A helical protein sets a binder an awkward chemical problem. Its backbone hydrogen bonds are largely satisfied within the helices, so recognition falls mostly to side chains. At this site, on a four-helix bundle protein from the Patescibacteria group, aromatic rings lie among acids, bases and amides. How can a nanobody cover the rings without stranding the polar groups away from water?

Target sequence: MELNDLEIYKLAKNISDASWGIYLQLDWQDKKIMGDQFISAIDSIGANIAEGFGRFHYLDRNKFNYNARGSLFESLNWLDLLLKRNKIDNVRFEELSRELKNLGVKLNNYIQSTKRIKRSTESL

Starting nanobody: QVQLVESGGGLVQPGGRLRLSCAASGFTFRIYSMQWYRQSPGTERELVAAIDTGDGDTDYGDSVKGRFTISRDNAKTTVYLEMNSLKPEDTATYYCSAGAGYRDYWGRGTQVTVSS

Predicted starting complex, target first:
């Protein structure tokens, strides 16, 4: 299996693309205060998934998978602030929030499947 | 400003135990994964334990599995490393780490020395 075949990685990349559209529409001040951190958190989801995918040891994989989950929660926080400060409309918020939450479910399943494989190899 | 402060290191005899603490501030603790690393002189820093966000699923390196326990107290914003059956090979500086985004935050470390 290649990295680009991993569903959670593809979802993270699509979310990064959609989030870039939001970033570009922010004025300079809003980019500095919120936008830079929003994009950093968003792009970190895919970056951590990719880093974990390349790791041989399950401890290292899980460390990066946990980091990806933290970045996802941080992304939801920034997205909520963007909405509350009237920097995105409800349609954009609902769409991206739904995609982030769907990725969160799939990421959790991925983490749990990695733990099942680890426990199986430890039983041998 | 993110701060991670380790404590609880010291000198202990082989077979002994220690409990390390890492007090965290300056971020939303419960949504960050936490780790313990260690480093002996002349070696690369080694990840020894990790704990997930929230309820705290855990993972361990092979050299410490069964002897070390990582835990977190989200109310006290503190992560712990309970170290049992300590060996001279566990002698190292132990670092607390918080992982988020592209940046890992690091404590200054606490020394653990296991010697007769």
């Amino acid at each position: 299996m290649e990295l680009n075949d991993l569903e959670i990685y593809k979802l993270a990349k699509n979310i990064s693309d959609a989030s870039w559209g939001i970033y570009l529409q922010l004025d300079w001040q809003d980019k500095k205060i919120m936008g830079d951190q929003f994009i950093s958190a968003i792009d970190s989801i895919g970056a951590n998934i990719a880093e974990g995918f390349g790791r041989f040891h399950y401890l290292d994989r899980n460390k990066f998978n946990y980091n990806a989950r933290g970045s996802l929660f941080e992304s939801l926080n920034w997205l909520d602030l963007l909405l509350k400060r009237n920097k995105i409309d409800n349609v954009r918020f609902e769409e991206l929030s739904r995609e982030l939450k769907n990725l969160g479910v799939k990421l959790n399943n991925y983490i749990q499947s990695t733990k099942r494989i680890k426990r199986s190899t430890e039983s041998l | 400003q993110v701060q991670l402060v380790e404590s609880g290191g010291g000198l202990v005899q082989p077979g002994g135990r220690l409990r390390l603490s890492c007090a965290a501030s300056g971020f939303t603790f419960r949504i960050y994964s936490m780790q313990w690393y260690r480093q002996s002189p002349g070696t690369e820093r080694e990840l020894v334990a990790a704990i997930d966000t929230g309820d705290g699923d855990t993972d361990y390196g092979d050299s410490v599995k069964g002897r070390f326990t990582i835990s977190r107290d989200n109310a006290k914003t503190t992560v712990y490393l309970e170290m049992n059956s300590l060996k001279p090979e566990d002698t190292a500086t132990y670092y607390c780490s918080a992982g988020a985004g592209y940046r890992d935050y690091w404590g200054r470390g606490t020394q653990v020395t296991v010697s007769s």

Structures and outcomes alike are computed, so every verdict on binding is a prediction from a modelled interface. Numbering runs sequentially along each chain, not by an antibody scheme. Target residues are identified as such; all others are the binder's. Each design modifies, and is compared with, the best design so far, initially the starting nanobody.

## Design 1: a ring in CDR2

Problem: T53 only grazes target Y66, R69, G70 and F73. Is T53Y a gain or a loss for binding, in your view?

Solution: A predicted loss, and we keep threonine. The variant finds no reliable binding arrangement, perhaps because there is too little room for a ring.

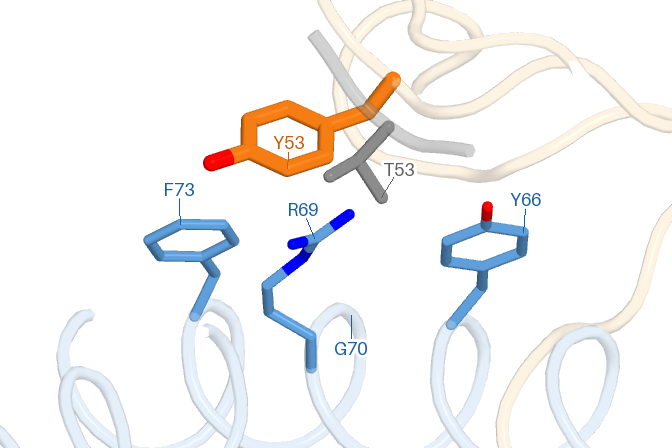
T53Y near target Y66, R69, G70 and F73, with the old side chain gray, the new one orange and target residues blue. In every panel, a dashed line is a polar contact in that particular model; the text counts only contacts that most of the models share.

## Design 2: a charge in CDR3

Problem: A100 lies in light contact with target S71 and E74. Can you tell me whether A100R improves or worsens binding?

Solution: It improves predicted binding and is carried forward. Arginine rests against target E74 and forms a salt bridge with it, which probably outweighs the loss of Y102's backbone hydrogen bond to target S44.

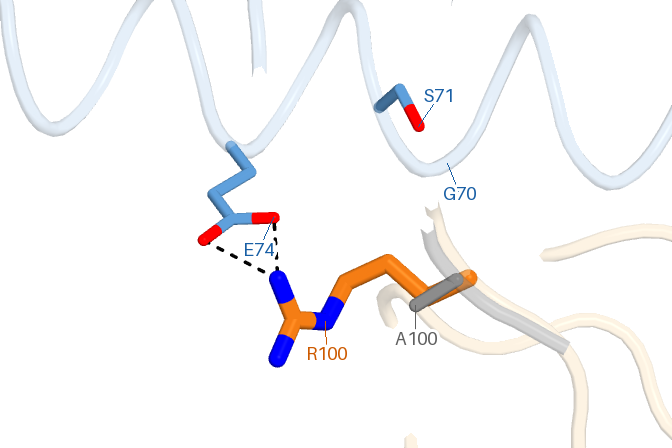
A100R beside target G70, S71 and E74.

## Design 3: filling out a glycine

Problem: G99 just brushes target N67. Say whether G99L hurts or helps.

Solution: It hurts in the model and is dropped. Leucine presses against target K63 and N67, and D57 gains a hold on target Y66, but S33 loses its contacts with target Y66 and N67. The bulk seems to displace a useful neighbour.

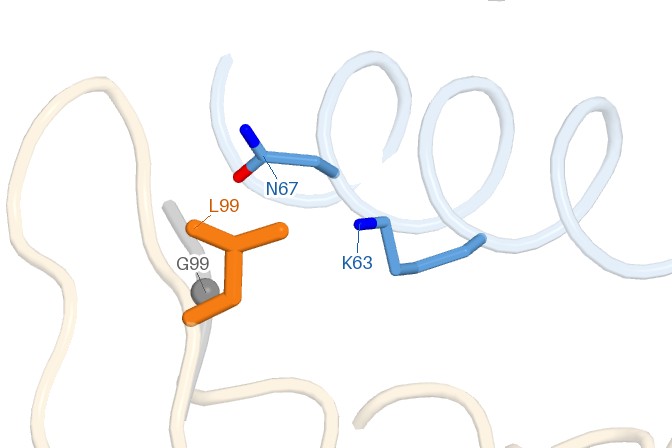
G99L beside target K63 and N67.

## Design 4: similar side chains

Problem: S33 touches target Y66 and hydrogen-bonds to target N67; Y102 lies against target D43, S44 and A47; D104 pairs with target K63. Does S33N+Y102F+D104E affect binding?

Solution: It seems to: predicted binding weakens greatly, and we discard the set. With no dependable complex to inspect, we cannot say which mutation is responsible.

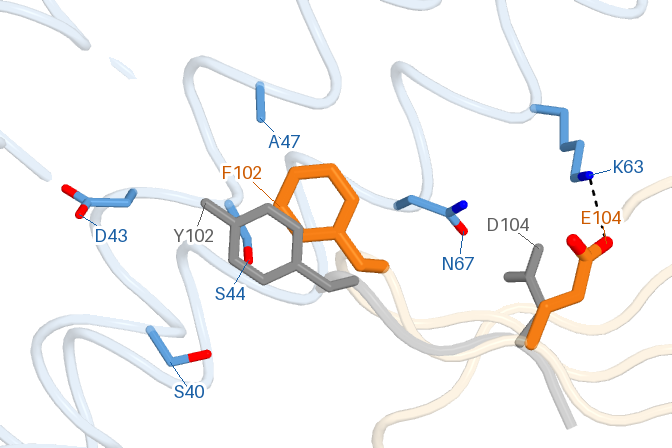
Y102F and D104E with target D43, S44, A47 and K63.

## Design 5: rearranging CDR3 charges

Problem: G99 skims target N67, R100 pairs with target E74, and Y102 covers target D43, S44 and A47. How does G99Q+R100E+Y102R affect the favourability of binding?

Solution: Computed favourability falls steeply, and nothing is kept. The complex is unresolved. Placing an acid opposite target E74 is a plausible cause, though it is not tested alone.

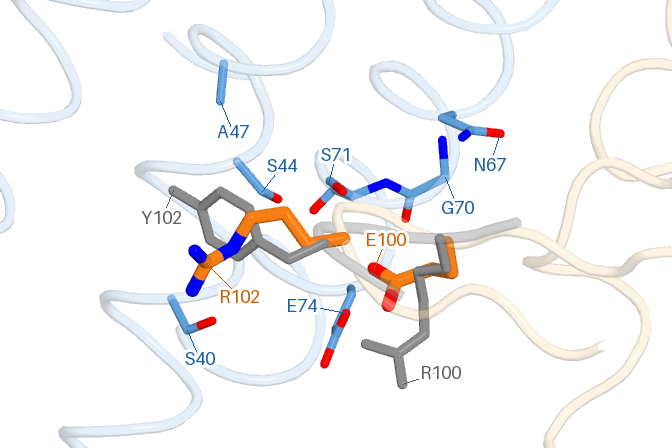
Y102R and R100E, laid onto the earlier design's pose, near target S44, A47 and E74.

## Design 6: an acid and aliphatic groups

Problem: T53 grazes the patch around target F73, while R100 and Y102 hold the contacts just described. Explain whether T53V+R100D+Y102L gains or loses affinity.

Solution: It loses much predicted affinity and is set aside, with no credible pose. Again an acid replaces the partner of target E74, suggesting repulsion, but the other mutations may contribute.

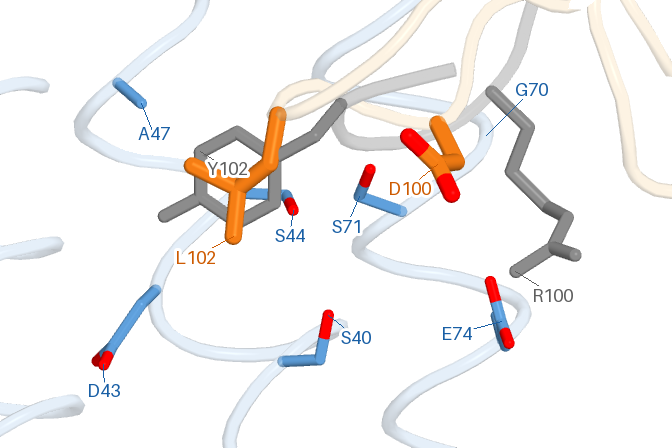
R100D and Y102L with target D43, S44, A47 and E74.

## Design 7: amide to acid

Problem: Q35, in CDR1, rests against target K63. Would you call Q35E a gain or a loss?

Solution: A large predicted loss, so glutamine stays. No convincing complex emerges, and the contacts do not explain why. Target K63 already pairs with D104, so another acid might pay for shedding water and earn little back.

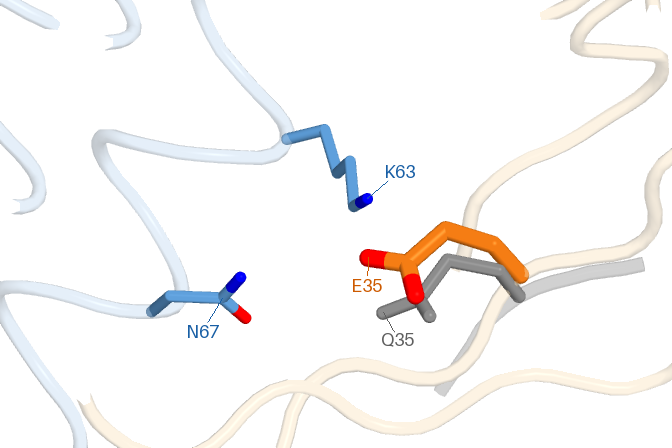
Q35E beside target K63 and N67.

## Design 8: glycines in CDR2 and CDR3

Problem: G54 has no lasting contact, G99 brushes target N67, and the G101 backbone hydrogen-bonds to target N48 and S71. Does G54V+G99S+G101N improve or worsen binding?

Solution: The model says it improves, and we adopt the set. V54 settles onto target R69 and F73, N101 hydrogen-bonds to target S44 and S71, and S99 lightly touches target K63 and N67. D55 also gains a salt bridge to target R69, and D57 a hydrogen bond to target Y66. Modest side chains may be filling gaps, but this design cannot divide the credit.

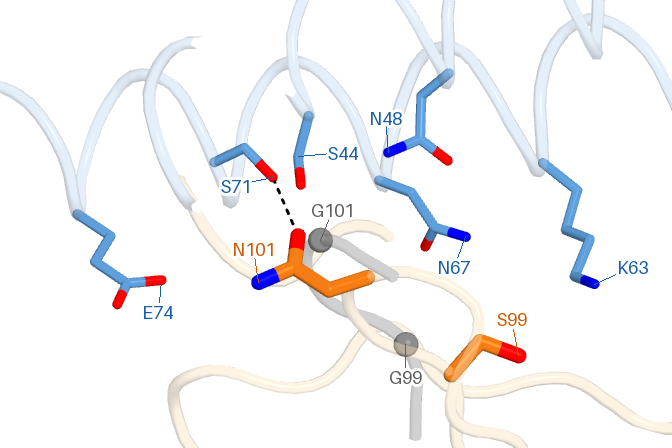
G101N and G99S with target S44, K63, N67 and S71.

## Design 9: an amide in CDR1

Problem: S33 hydrogen-bonds to target N67. Say whether S33N, now alone, hurts or helps.

Solution: It helps predicted binding and is retained. Asparagine keeps that bond, lies against target Y66 and hydrogen-bonds to its backbone, while S99 gains a bond to target N67. The longer reach probably enriches this network. Design 4's loss may therefore reflect its other mutations or its different background.

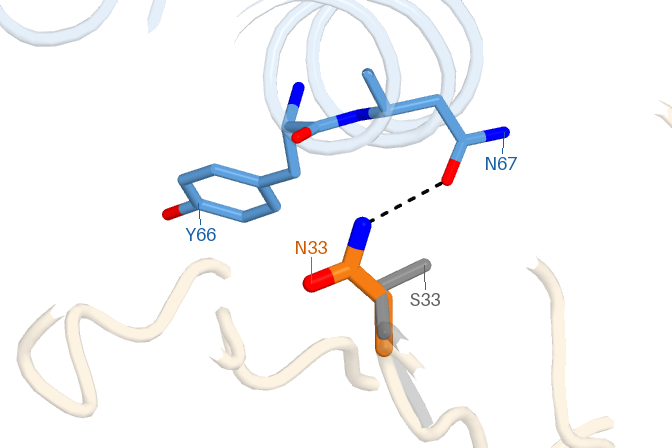
S33N beside target Y66 and N67.

## Design 10: exchanging polarity

Problem: A50 and D57 lie against target Y66. D57 also hydrogen-bonds to target Y66 and Q112 and pairs with target K115, while D104 here scarcely meets target K63. Tell me whether A50S+D57T+D104L affects binding.

Solution: It seems to: modelled binding weakens sharply, and we keep none of it. No trustworthy arrangement appears. Losing the well-connected D57 is one possible cause among several.

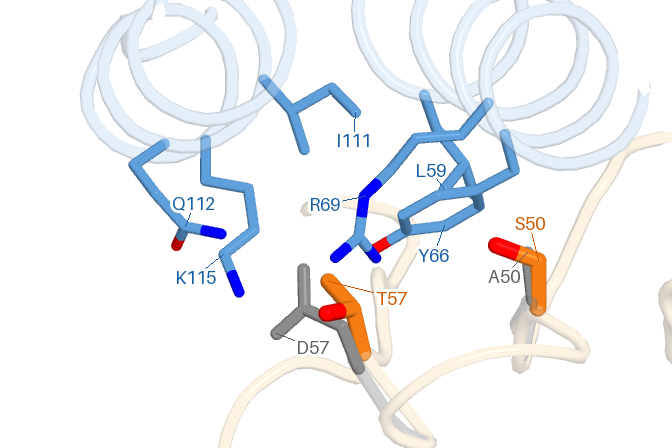
D57T and A50S, laid onto the earlier design's pose, near target Y66, Q112 and K115.

## Design 11: larger polar residues

Problem: D57 holds target Y66, Q112 and K115. D59 touches target L59 and K115 and hydrogen-bonds to target N62, as S99 does to target N67. What does D57Y+D59E+S99H do to the favourability of binding?

Solution: It goes far down in the prediction, and the set is dropped. The binder cannot be placed with confidence. Each replacement is larger, so crowding could disrupt these hydrogen bonds.

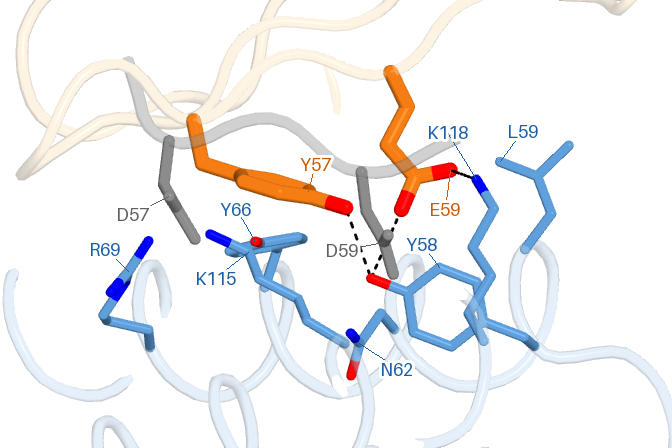
D59E and D57Y with target L59, N62, Y66 and K115.

## Design 12: leucine at position 100

Problem: R100 forms a salt bridge with target E74. Explain whether R100L gains or loses affinity.

Solution: Expected affinity drops heavily, with no settled pose, so arginine remains. Leucine offers bulk without charge. Together with the alanine and acidic variants, this suggests that the positive charge is what matters.

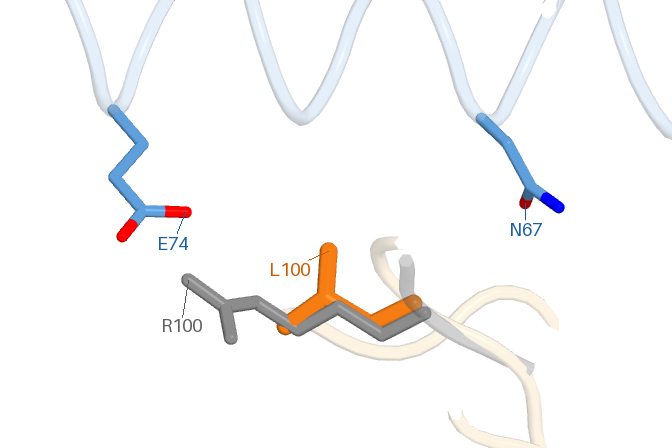
R100L near target N67 and E74.

## Design 13: methionine, leucine and glutamine

Problem: V54 sits on target R69 and F73, the T58 backbone hydrogen-bonds to target Y66 and K115, and N101 bonds here to target S71 and E74. Is V54M+T58L+N101Q a gain or a loss?

Solution: Seemingly a large loss in the model, and we leave it behind. The longer side chains may overshoot their partners, but without a reliable structure none can be singled out.

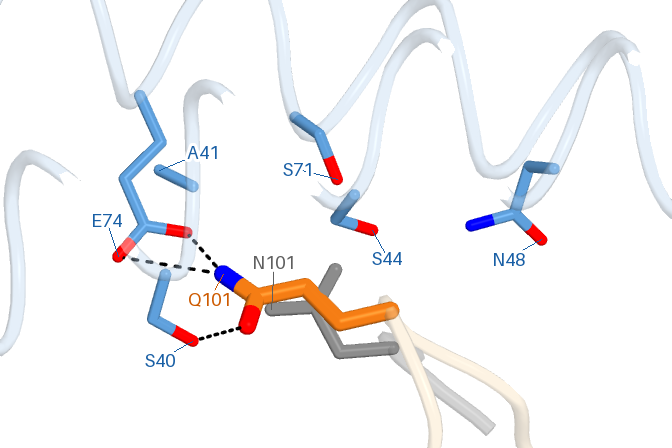
N101Q with target S44, N48, S71 and E74.

## Design 14: ring to cation

Problem: Y102 lies against target A47 and N48 and hydrogen-bonds to their backbone. Can you tell me whether Y102R improves or worsens binding?

Solution: Neither; the prediction is about level, and tyrosine stays. Arginine exchanges those contacts for a salt bridge with target E51, apparently an even trade.

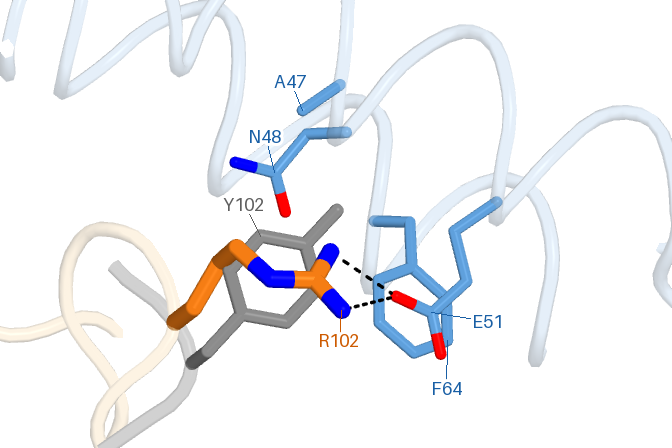
Y102R with target A47, N48 and E51.

## Design 15: alanine in CDR2

Problem: T53 now makes no persistent contact with the target. Say whether T53A hurts or helps.

Solution: It helps, by the computation, and is carried forward. Alanine makes no lasting contact either, so contacts do not explain the gain. A small residue may let the loop settle, consistent with the losses seen in designs carrying tyrosine or valine here.

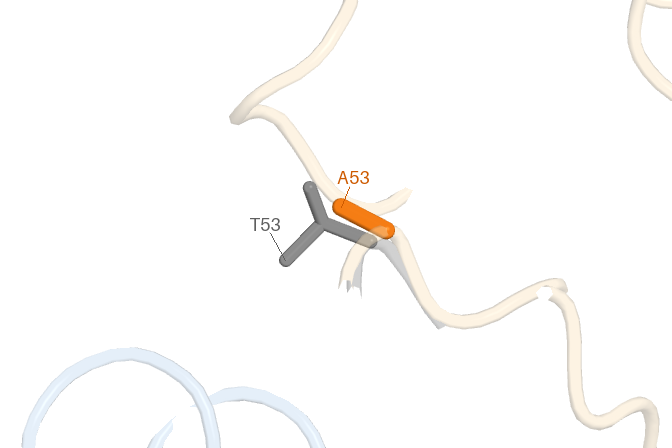
T53A, with no target residue close enough to be drawn.

## Design 16: acid to amide

Problem: D104 forms a salt bridge with target K63. Tell me whether D104N affects binding.

Solution: It seems to: predicted binding weakens, so we retain aspartate. Asparagine hardly reaches the lysine. Since the shapes are so similar, the missing charge is the likely reason.

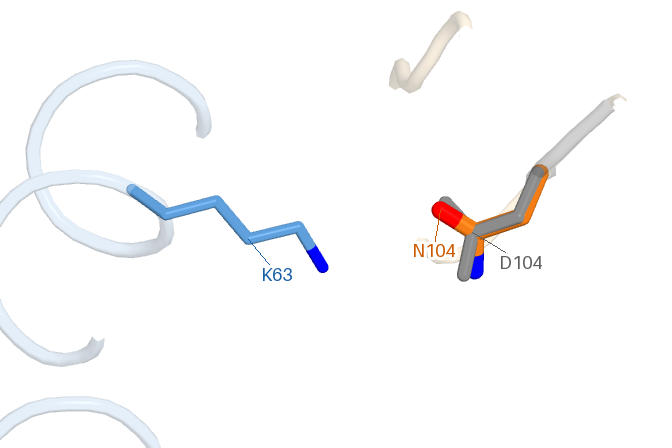
D104N beside target K63.

## Design 17: acid to ring

Problem: D52 rests on target Y66 and pairs with target R69. How does D52Y affect the favourability of binding?

Solution: Modelled favourability plunges, and D52 stays. No well-defined complex results. Tyrosine cannot make the salt bridge and may crowd the target's own ring.

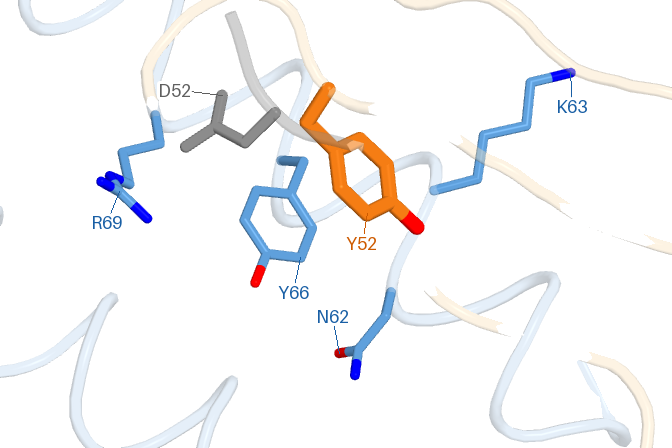
D52Y with target N62, K63, Y66 and R69.

## Design 18: lysine and amides

Problem: V54 covers target R69 and F73, the T58 backbone bonds to target Y66 and K115, and N101 hydrogen-bonds to target S71. Explain whether V54K+T58N+N101Q gains or loses affinity.

Solution: It loses a great deal of predicted affinity and is discarded. K54 and N58 preserve the old contacts, while Q101 leaves target S71 to touch target S44 and bond to target E74. That shift could be costly, as could a lysine beside target R69; the design does not separate them.

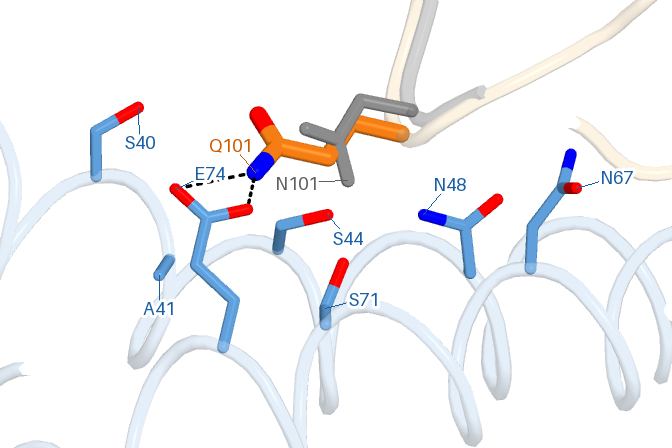
N101Q with target S44, S71 and E74.

## Design 19: glycine at position 101

Problem: N101 hydrogen-bonds to target S71. Would you judge N101G a gain or a loss?

Solution: A predicted loss, so asparagine stays. Glycine bonds through its backbone to target N48 instead, and added contacts elsewhere do not compensate. This reversal suggests that N101 contributes to design 8's gain, perhaps by reaching the serine and steadying the loop.

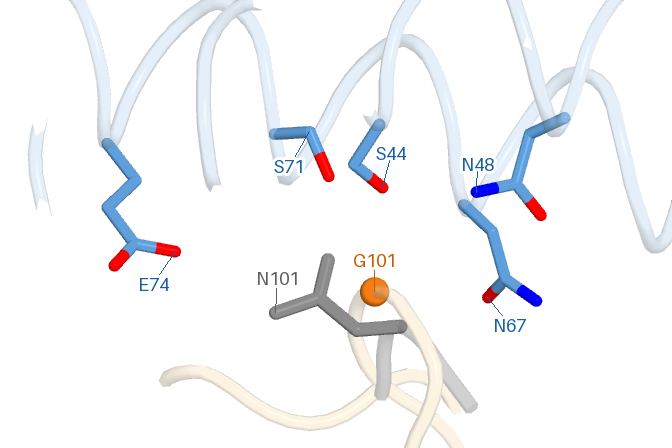
N101G with target S44, N48 and S71.

## What this target wants

The best design overall is design 15, carrying S33N+T53A+G54V+G99S+A100R+G101N. It has a confidently modelled interface and is predicted to bind far better than the starting nanobody.

Final sequence: QVQLVESGGGLVQPGGRLRLSCAASGFTFRIYNMQWYRQSPGTERELVAAIDAVDGDTDYGDSVKGRFTISRDNAKTTVYLEMNSLKPEDTATYYCSASRNYRDYWGRGTQVTVSS

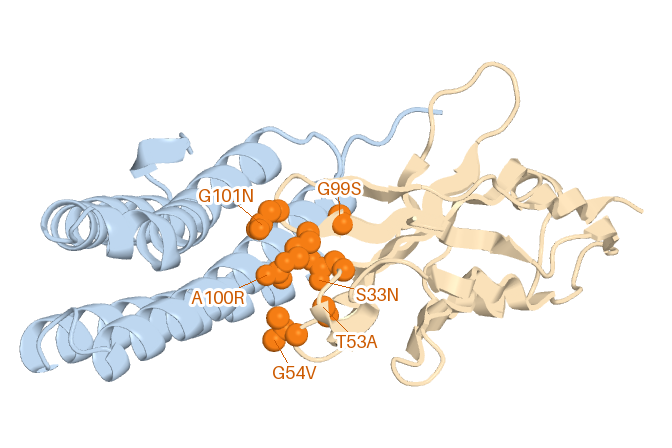
The final complex, with the target pale blue, the binder pale orange and side chains that differ from the start as orange spheres.

The predictions favor specific charge pairs: R100 with target E74, D104 with target K63, and D52 with target R69. D55 and D57 add pairs with target R69 and K115, though neither is tested alone.

They also favor compact polar side chains: N33 against target Y66 and N67, and N101 at target S71. S99 and D59 extend the hydrogen bonding to target N67 and N62, respectively. Modest nonpolar groups complete the modelled interface, with A50 on target Y66, V54 on target R69 and F73, and framework L47 on target L59, D60 and K63. Position 53 does best small, while 102 accepts tyrosine or arginine.

The predictions argue against bulk at 52, 53 and 99, against removing the charge at 100 or 104, and against an acid at 35, even with a target lysine beside it.